# Redesigning a two-helix minibinder for an odorant-binding protein, one mutant at a time

The target is an odorant-binding protein from the parasitoid wasp *Aphidius gifuensis*.

Target sequence: MITHGLFVQPEITHIDYQNVELENLLKTKIEYIEVKAYLKSMLLMEEGEKSHGLGKIVDHKENYVLVKIVNYPKEDERLKIGVAVKMRGVIYDDQIPIFQVKDMDDVDVLEEKTLPISQVRKSFQRLSAVVKRQKIDNENDDI

Starting minibinder, 64 residues: NKLSEKERRTAIATVYLMIDRLLDVRDSVRRKFAGMGKILEAGLSTVRSTFKTYMEILRILEAQ

Computed backbone of the complex, before any changes:
Amino acid sequence: MITHGLFVQPEITHIDYQNVELENLLKTKIEYIEVKAYLKSMLLMEEGEKSHGLGKIVDHKENYVLVKIVNYPKEDERLKIGVAVKMRGVIYDDQIPIFQVKDMDDVDVLEEKTLPISQVRKSFQRLSAVVKRQKIDNENDDI
Amino acid sequence: NKLSEKERRTAIATVYLMIDRLLDVRDSVRRKFAGMGKILEAGLSTVRSTFKTYMEILRILEAQ
């Protein structure tokens, strides 16, 4: 609806998210990121009056990153292991990368696309800014 | 009481690494004990309790 001079429209605020591949989250200078990935896990955690989602998303190249959904008041049944998602958020990398998403409004669930669970479980390479010595590290854990 | 800002951030990151591993432990418990009733319940209860502990530590660290 277009009106001539009748009403000053309120300010519109929006954030333009740019697509970044999961493997590039720590290499990019892009601040507001949309990432396409597959869900590995999501756990609802209550903390006082707030509830967070803590989980992992993976790609098809065996990479994963931790995800925090800051406002996650209840389990979302669409978030099944292997389902394709697009998540909008900010990467927080202070020694361990965490992709922070405000709430489920910034998550698109693409229920028709899935990654097989066996492939999801192979995605154990955590993104890291520090990749100096990882191949000869201790072999006692199955990380 | 005298954690530097860097030490505080390192502690927070360490707790997130523990959460990272605990998410995988939860998935393993679900898979290994599927259909085992009380054993599964006990395993998931232990995981949940551990998550609560980690979240409390995070709350303390993030409150300064």

Every structure and every change in binding described here comes from a computer model judging predicted interfaces, not from a laboratory measurement.

1. The first mutant combines R9V, Y16H and D20G, all on the binder's helix 1. Predicted binding is sharply reduced, so the starting design remains the running best. In that design, R9 forms a salt bridge with the target's D94, Y16 hydrogen-bonds to K68 and packs against I98, and D20 forms salt bridges with K56 and R126 and a hydrogen bond to Y64. The model can no longer place the mutant with confidence, so its new contacts can't be read. Valine and glycine cannot form those salt bridges, which may contribute, but the three mutations can't be separated.

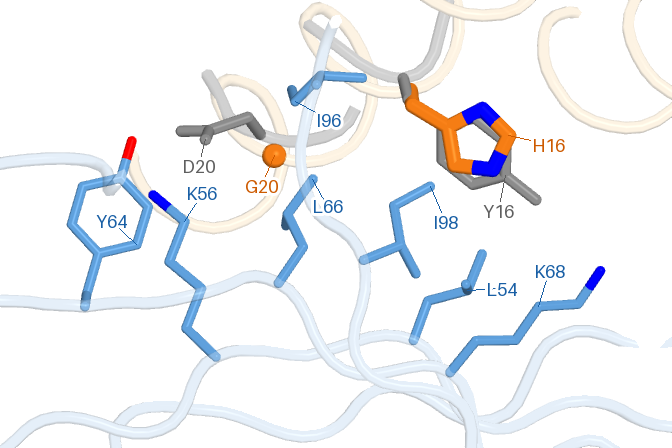
Close-up of Y16H and D20G, the mutant laid onto the earlier design's pose, with old side chains in gray, new ones in orange and target residues including K56, Y64 and K68 in blue. Throughout, dashed lines are the polar contacts of just the one model drawn; some don't hold up in repeat predictions, and the text doesn't count them.

2. Next come D20F on helix 1 and R59H on helix 2. This mutant is expected to be a much weaker binder, and the running best is kept. D20 sits among the target's K56, Y64, L66 and R126, bonded to both positive charges, while R59 lies against E47. With phenylalanine and histidine in place, the predicted pose loses its certainty. A likely problem is the bulky, uncharged ring of F20 beside K56 and R126, though R59H may share the blame.

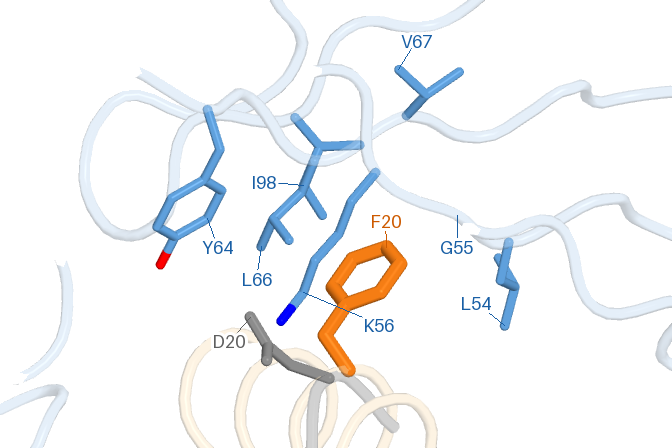
Close-up of D20F, with target residues including K56, Y64 and L66.

3. This mutant carries L17R, L23A and R26I, spread along helix 1. Predicted binding falls a long way, and the starting design still leads. Before the change, L17 packs on the target's I96, L23 fills a spot beside L43, G55 and K56, and R26 rests on L43. Afterward no reliable arrangement emerges. L17R brings a charge to a greasy contact and L23A removes bulk from another, so lost hydrophobic packing is a plausible cause, with no way to rank the three.

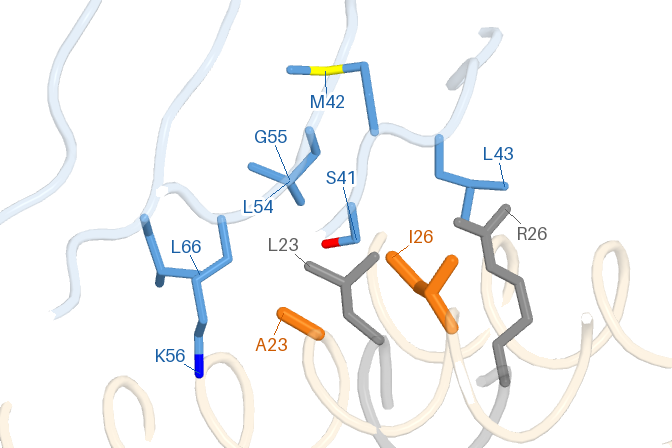
Close-up of L23A and R26I, with target residues including L43, G55 and K56.

4. R9F and F51V change one residue on each helix. The outcome is again a large drop in predicted binding, and the running best does not move. R9 pairs with the target's D94 through opposite charges, and F51, on helix 2, packs on L43 and M45. The model gives no trustworthy pose for the pair of changes. Phenylalanine cannot replace the charge at position 9, and valine offers less surface at 51; either loss, or both, could matter.

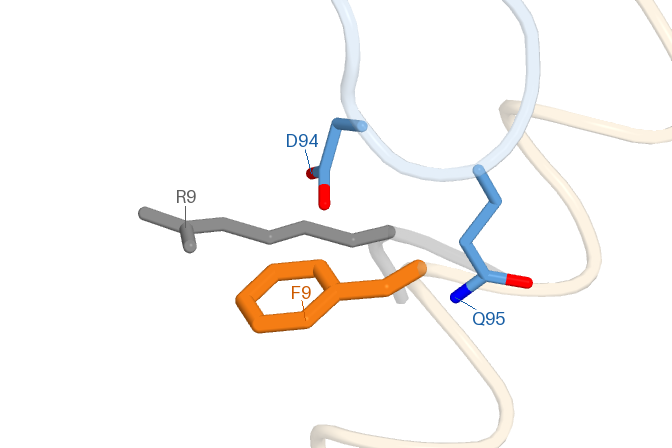
Close-up of R9F, the mutant laid onto the earlier design's pose, with the target's D94 and Q95.

5. Here the mutations are A13G and D24P on helix 1 and R59W on helix 2. Predicted binding is reduced, though less drastically than in the mutants so far, and the running best holds. The binder now sits differently on the target: G13 and P24 have no lasting contact, D24's salt bridges with K40 and K56 are gone, and W59 lies against S128 instead of E47. Proline tends to disrupt helices, so D24P may help cause the shift, but the trial does not isolate it.

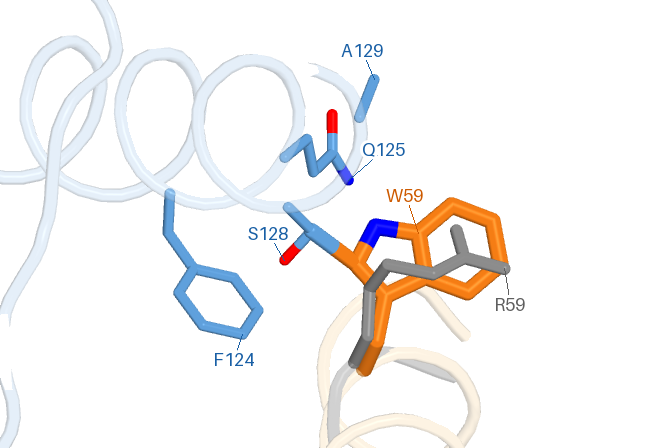
Close-up of R59W, the old binder laid onto the new pose, with target residues including F124, Q125 and S128.

6. A13S and D27V both fall on helix 1. The mutant is predicted to bind less well, and it is set aside. On paper the local contacts look richer: S13 gains a hydrogen bond to the target's Q95, and V27 packs on K40, where D27 had only a marginal contact. Yet neighboring T10 loses its own hydrogen bond to Q95. Serine may simply compete with T10 for the same polar partner, which would leave little net gain.

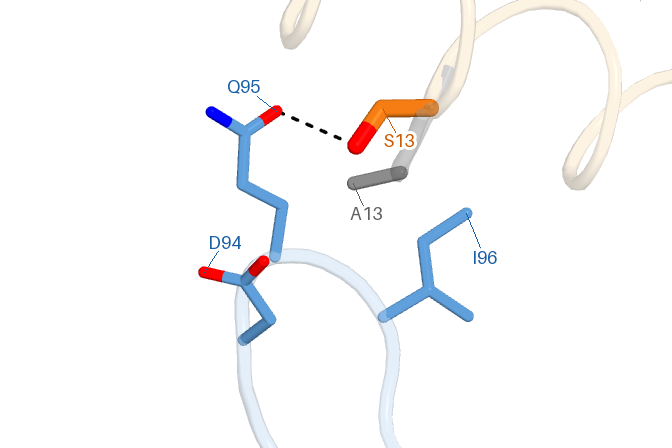
Close-up of A13S, with the target's D94, Q95 and I96.

7. L23Q and R26M sit one helical turn apart on helix 1. Predicted binding is much reduced, leaving the starting design in front. L23 had packed on the target's L43, G55 and K56, and R26 on L43. The mutant yields no dependable pose. Glutamine puts a polar group where leucine made greasy contact, a reasonable suspect, although R26M changes the same neighborhood.

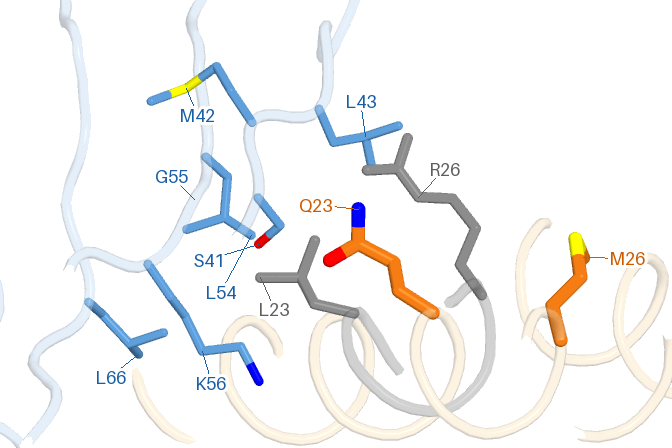
Close-up of L23Q and R26M, with target residues including L43, G55 and K56.

8. Y16Q, L23M and R31N are tried together, again on helix 1. This too is expected to be a far weaker binder, so nothing is carried forward. The mutant removes Y16's ring from I98, replaces L23 with another hydrophobic residue, and takes away the positive charge that R31 holds near the target's R121. Easing that repulsion does not rescue the design. Glutamine lacks tyrosine's aromatic surface, which may hurt, but the model's uncertain placement hides the details.

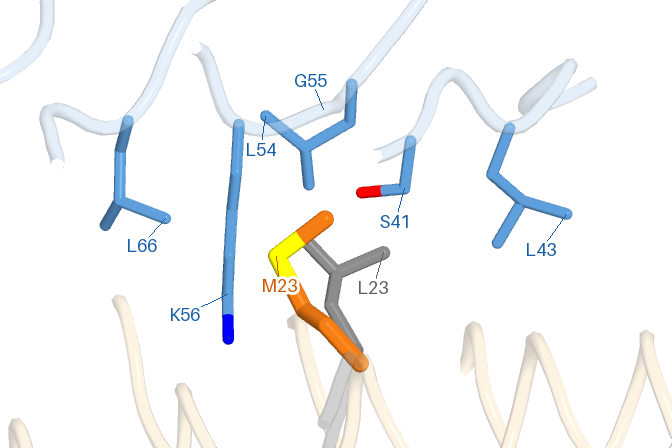
Close-up of L23M, with target residues including L43, G55 and K56.

9. The next pair is A13F on helix 1 and M55V on helix 2. Predicted binding drops steeply, and the running best is unchanged. A13 makes only light contact with the target's D94, Q95 and I96, whereas M55 packs on M45 and L54. No firm pose survives the two changes. Phenylalanine is far larger than alanine and may not fit so close to the target, while valine is shorter than methionine; the trial can't say which matters more.

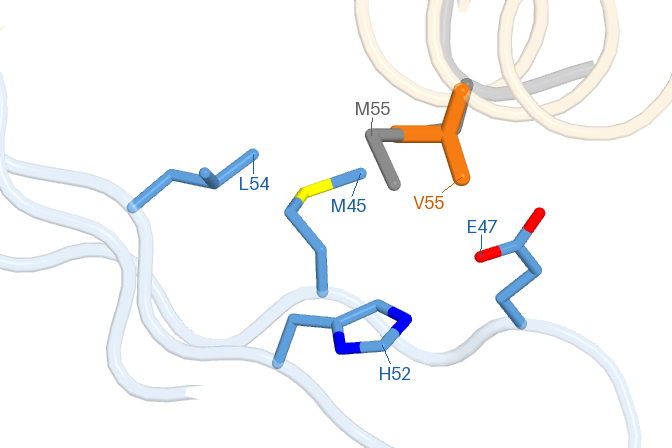
Close-up of M55V, the mutant laid onto the earlier design's pose, with target residues including M45 and L54.

10. K6Q, on helix 1, is paired with E56K, on helix 2. Predicted binding is improved, and this mutant becomes the running best. The contacts do not explain why. Position 6 grazes the target's Q95 both before and after, position 56 has no steady contact in either design, and L23 even loses its packing on L43.

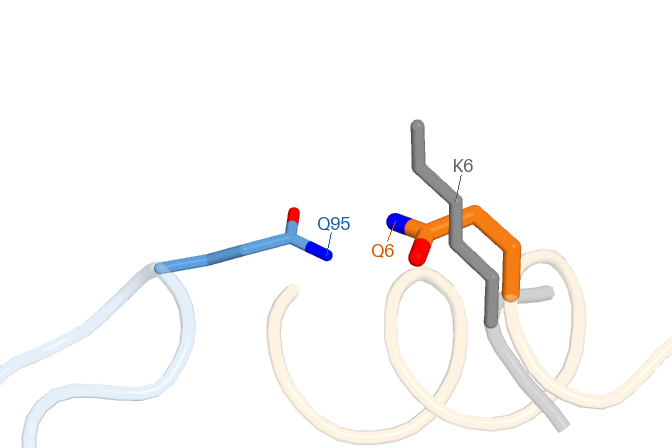
Close-up of K6Q, with the target's Q95.

11. D20G returns, this time with R59K. Predicted binding is essentially unchanged, so the running best keeps its place. G20 retains the hydrogen bond from its backbone to the target's K56 but gives up D20's side-chain links to K56, Y64 and R126. K59 loses the salt bridge that R59 made with E47. Elsewhere, R9 gains a salt bridge with D93 and I12 packs on I96, while T10 loses its hydrogen bond to Q95. The new contacts may offset the lost ones.

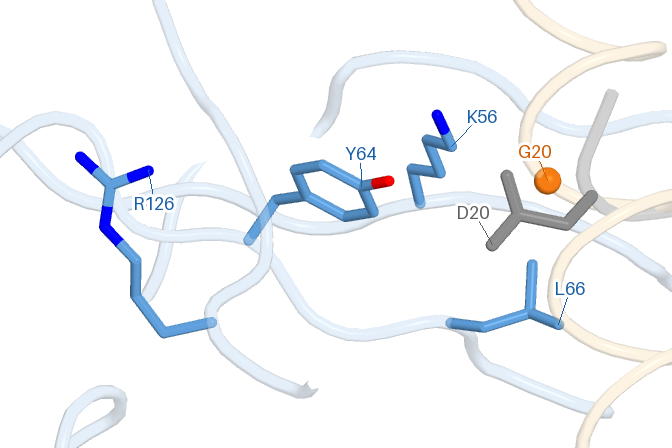
Close-up of D20G, with the target's K56, Y64, L66 and R126.

12. T10N changes helix 1 and L40E the start of helix 2. The mutant is predicted to bind better and takes over as the running best. N10 keeps the hydrogen bond to the target's Q95, as might be expected when one small polar residue replaces another. Position 40 has no steady contact before or after. Y16 now packs on L54 and hydrogen-bonds to K68, and L22 reaches L44, while D24 loses its salt bridge with K40, and R26 and F51 leave L43. Which mutation drives the gain is unclear.

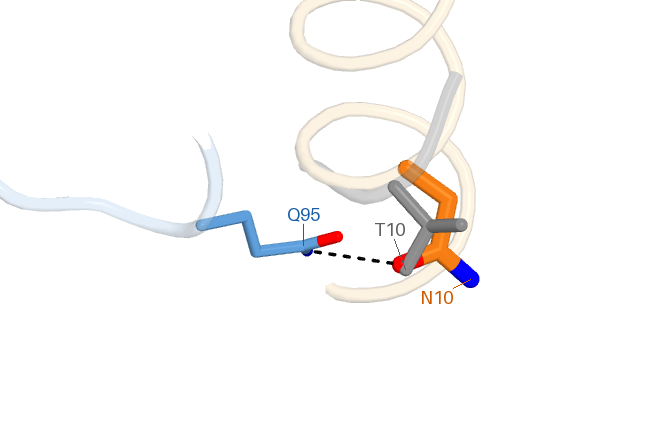
Close-up of T10N, with the target's Q95.

13. Y16S and R30Y are both on helix 1. Predicted binding is greatly reduced, and the running best stands. Y16 had been packing on the target's L54, I96 and I98 while hydrogen-bonding to K68; R30 had only a light contact with M42. The mutant has no pose worth trusting. Serine keeps a hydroxyl but loses the ring, so missing aromatic surface is a fair guess, with R30Y as a possible accomplice.

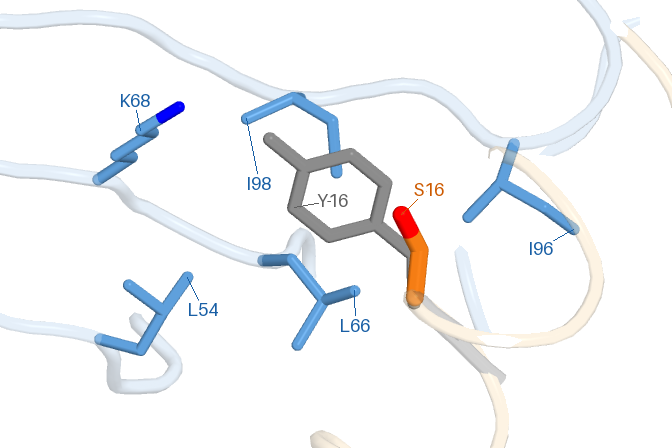
Close-up of Y16S, the mutant laid onto the earlier design's pose, with target residues including L54, K68, I96 and I98.

14. Y16K joins two helix 2 mutations, F51W and R59L. This mutant is expected to bind far more weakly, and it is dropped. In the running best, F51 packs on the target's L44, M45, E46 and L54, and R59 forms a salt bridge with E46. The triple change leaves the model unsure of the interface. Y16K sets a positive charge near K68, and R59L removes one that faced E46, so poorer charge matching may contribute.

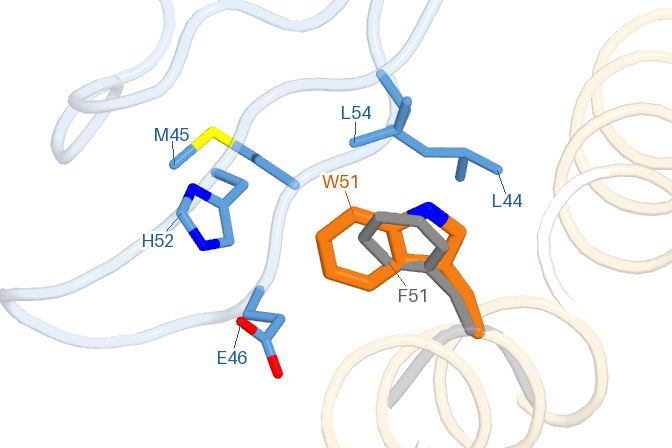
Close-up of F51W, the mutant laid onto the earlier design's pose, with target residues including L44, M45, E46 and L54.

15. D20E and R31Y are both helix 1 changes. Predicted binding is reduced, and the running best is retained. E20 still forms a salt bridge with the target's R126 and a hydrogen bond to Y64, but loses the salt bridge and backbone hydrogen bond to K56, along with the packing on L66. Y31 removes a like charge near R121 but finds no steady contact of its own. Glutamate's extra length may suit this spot less well than aspartate, even with the same charge.

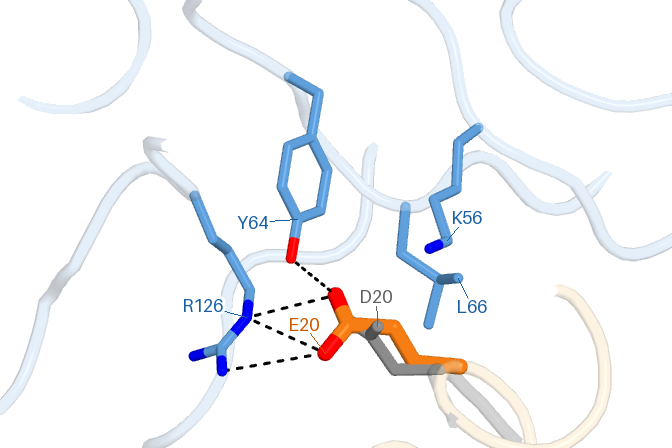
Close-up of D20E, with the target's K56, Y64, L66 and R126.

16. N10G and A13G place two glycines on helix 1. Predicted binding is much weaker, so the running best survives. N10's hydrogen bond to the target's Q95 disappears and A13's packing there thins out. Farther along, Y16 leaves L54, and both L22 and L23 leave L44. New contacts, including a salt bridge from D24 to K40, do not make up for this. Glycine has no side chain to offer Q95 and also loosens helices, so both effects may be at work.

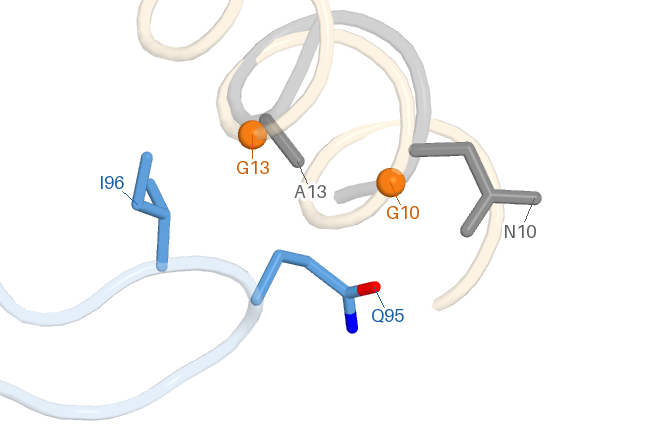
Close-up of N10G and A13G, with the target's Q95 and I96.

17. A11G and R26Q on helix 1 are combined with I39L on helix 2. Predicted binding is improved, and this mutant is the new running best. Q26 keeps the side-chain hydrogen bond to the backbone of the target's M42 and the packing on L44, though it gives up packing on M42. Positions 11 and 39 have no steady contact in either design. R31 now packs on R121 as well. Glutamine can hydrogen-bond without arginine's charge, which may be enough here, but the gain can't be assigned to it alone.

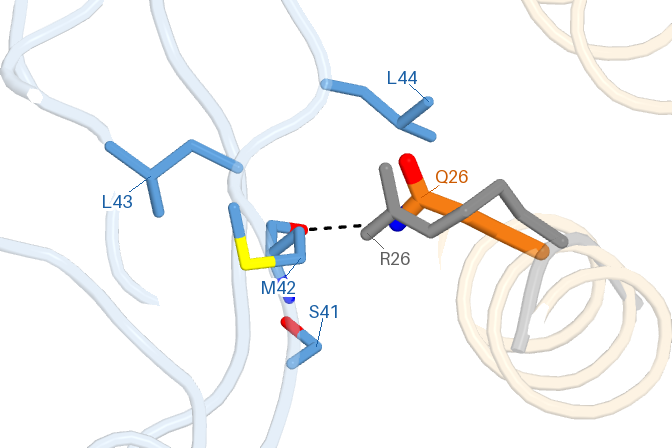
Close-up of R26Q, with the target's S41, M42, L43 and L44.

18. L22I and L23F alter adjacent helix 1 residues. The predicted loss is large, and the running best remains. L22 packs on the target's L44, and L23 on L44, L54, G55 and K56. Both replacements are hydrophobic, yet the model loses confidence in the pose. Greasiness alone therefore seems insufficient; the different shape of isoleucine, the greater size of phenylalanine, or both may be at fault.

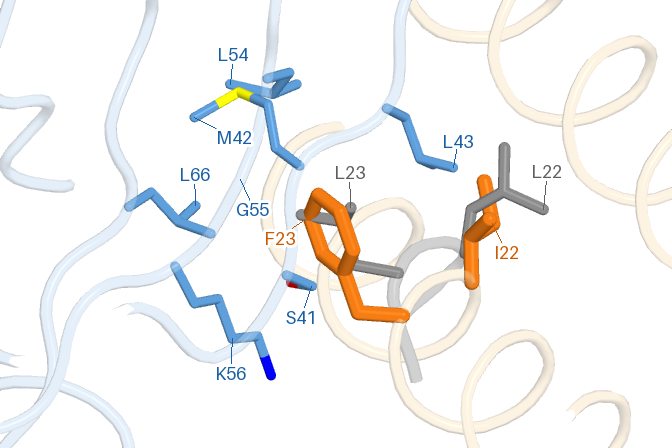
Close-up of L22I and L23F, with target residues including L43, L54, G55 and K56.

19. F51W comes back with K52R beside it on helix 2. Predicted binding is far weaker, and the running best is not replaced. W51 still packs on the target's M45 and L54 and gains L43, but it gives up L44 and E46. Position 52 makes only slight contact either way. Across the interface, Y16 loses its hydrogen bond to K68, and L22 and L23 lose L44. Tryptophan's larger ring may disturb the neighboring packing, although K52R was changed too.

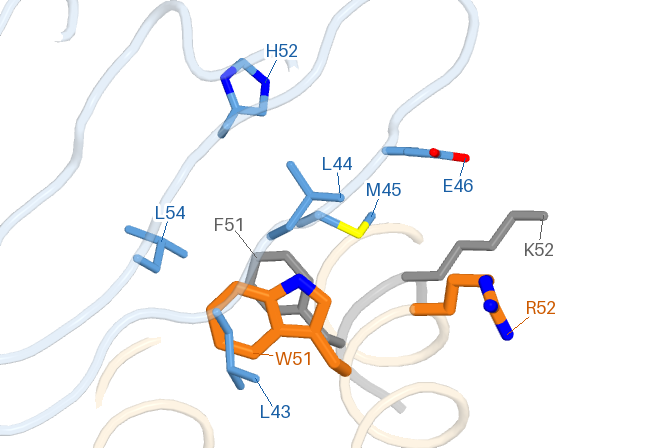
Close-up of F51W and K52R, with target residues including L44, M45, E46 and L54.

The overall best is therefore the mutant with A11G/R26Q/I39L, which also carries K6Q/E56K and T10N/L40E from the earlier gains. It is predicted to be a far stronger binder than the starting design.

Final design: NKLSEQERRNGIATVYLMIDRLLDVQDSVRRKFAGMGKLEEAGLSTVRSTFKTYMKILRILEAQ

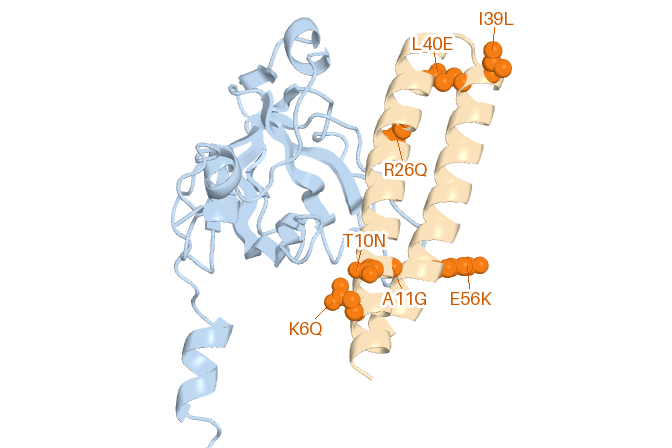
The whole final complex, with the target in pale blue, the binder in pale orange and the side chains that differ from the start shown as orange spheres.

What does this target want from a binder? The predictions favor a greasy center with charged and polar contacts around it. On helix 1, L17, L22 and L23 cover the target's I96, L44, L54 and G55. Leucine is the safest choice at 23: alanine, glutamine, methionine and phenylalanine all appeared in mutants with large predicted losses, though never alone. Y16 supplies both an aromatic ring for L54, I96 and I98 and a hydrogen bond to K68. Mutants with histidine, glutamine, serine or lysine there all did much worse, again alongside other changes.

On helix 2, F51 and M55 cover M45 and L54 in the starting design, and L54 remains a shared contact in the final one. Both valine and tryptophan at 51 accompanied large losses, so phenylalanine's intermediate size looks favorable.

Around this center, the predictions favor a positive residue at 9 to face D94, a small polar one at 10 for Q95, and aspartate at 20 near K56, Y64 and R126. Position 20 calls for some caution: glycine paired with R59K left predicted binding unchanged, while phenylalanine and glutamate came with losses. Position 26 tolerates glutamine, which keeps its hydrogen bond to M42's backbone; isoleucine and methionine appeared only in failing combinations. Position 13 seems best left as alanine, since glycine, serine and phenylalanine all came with weaker predictions.

The things to avoid are bulky rings in tight spots, polar groups in the greasy center, and glycine or proline where helix 1 meets the target. Finally, two of the three improvements included changes at positions with no steady contact, and the contacts leave much of the gain unexplained. Residues away from the interface are worth testing too, preferably one at a time.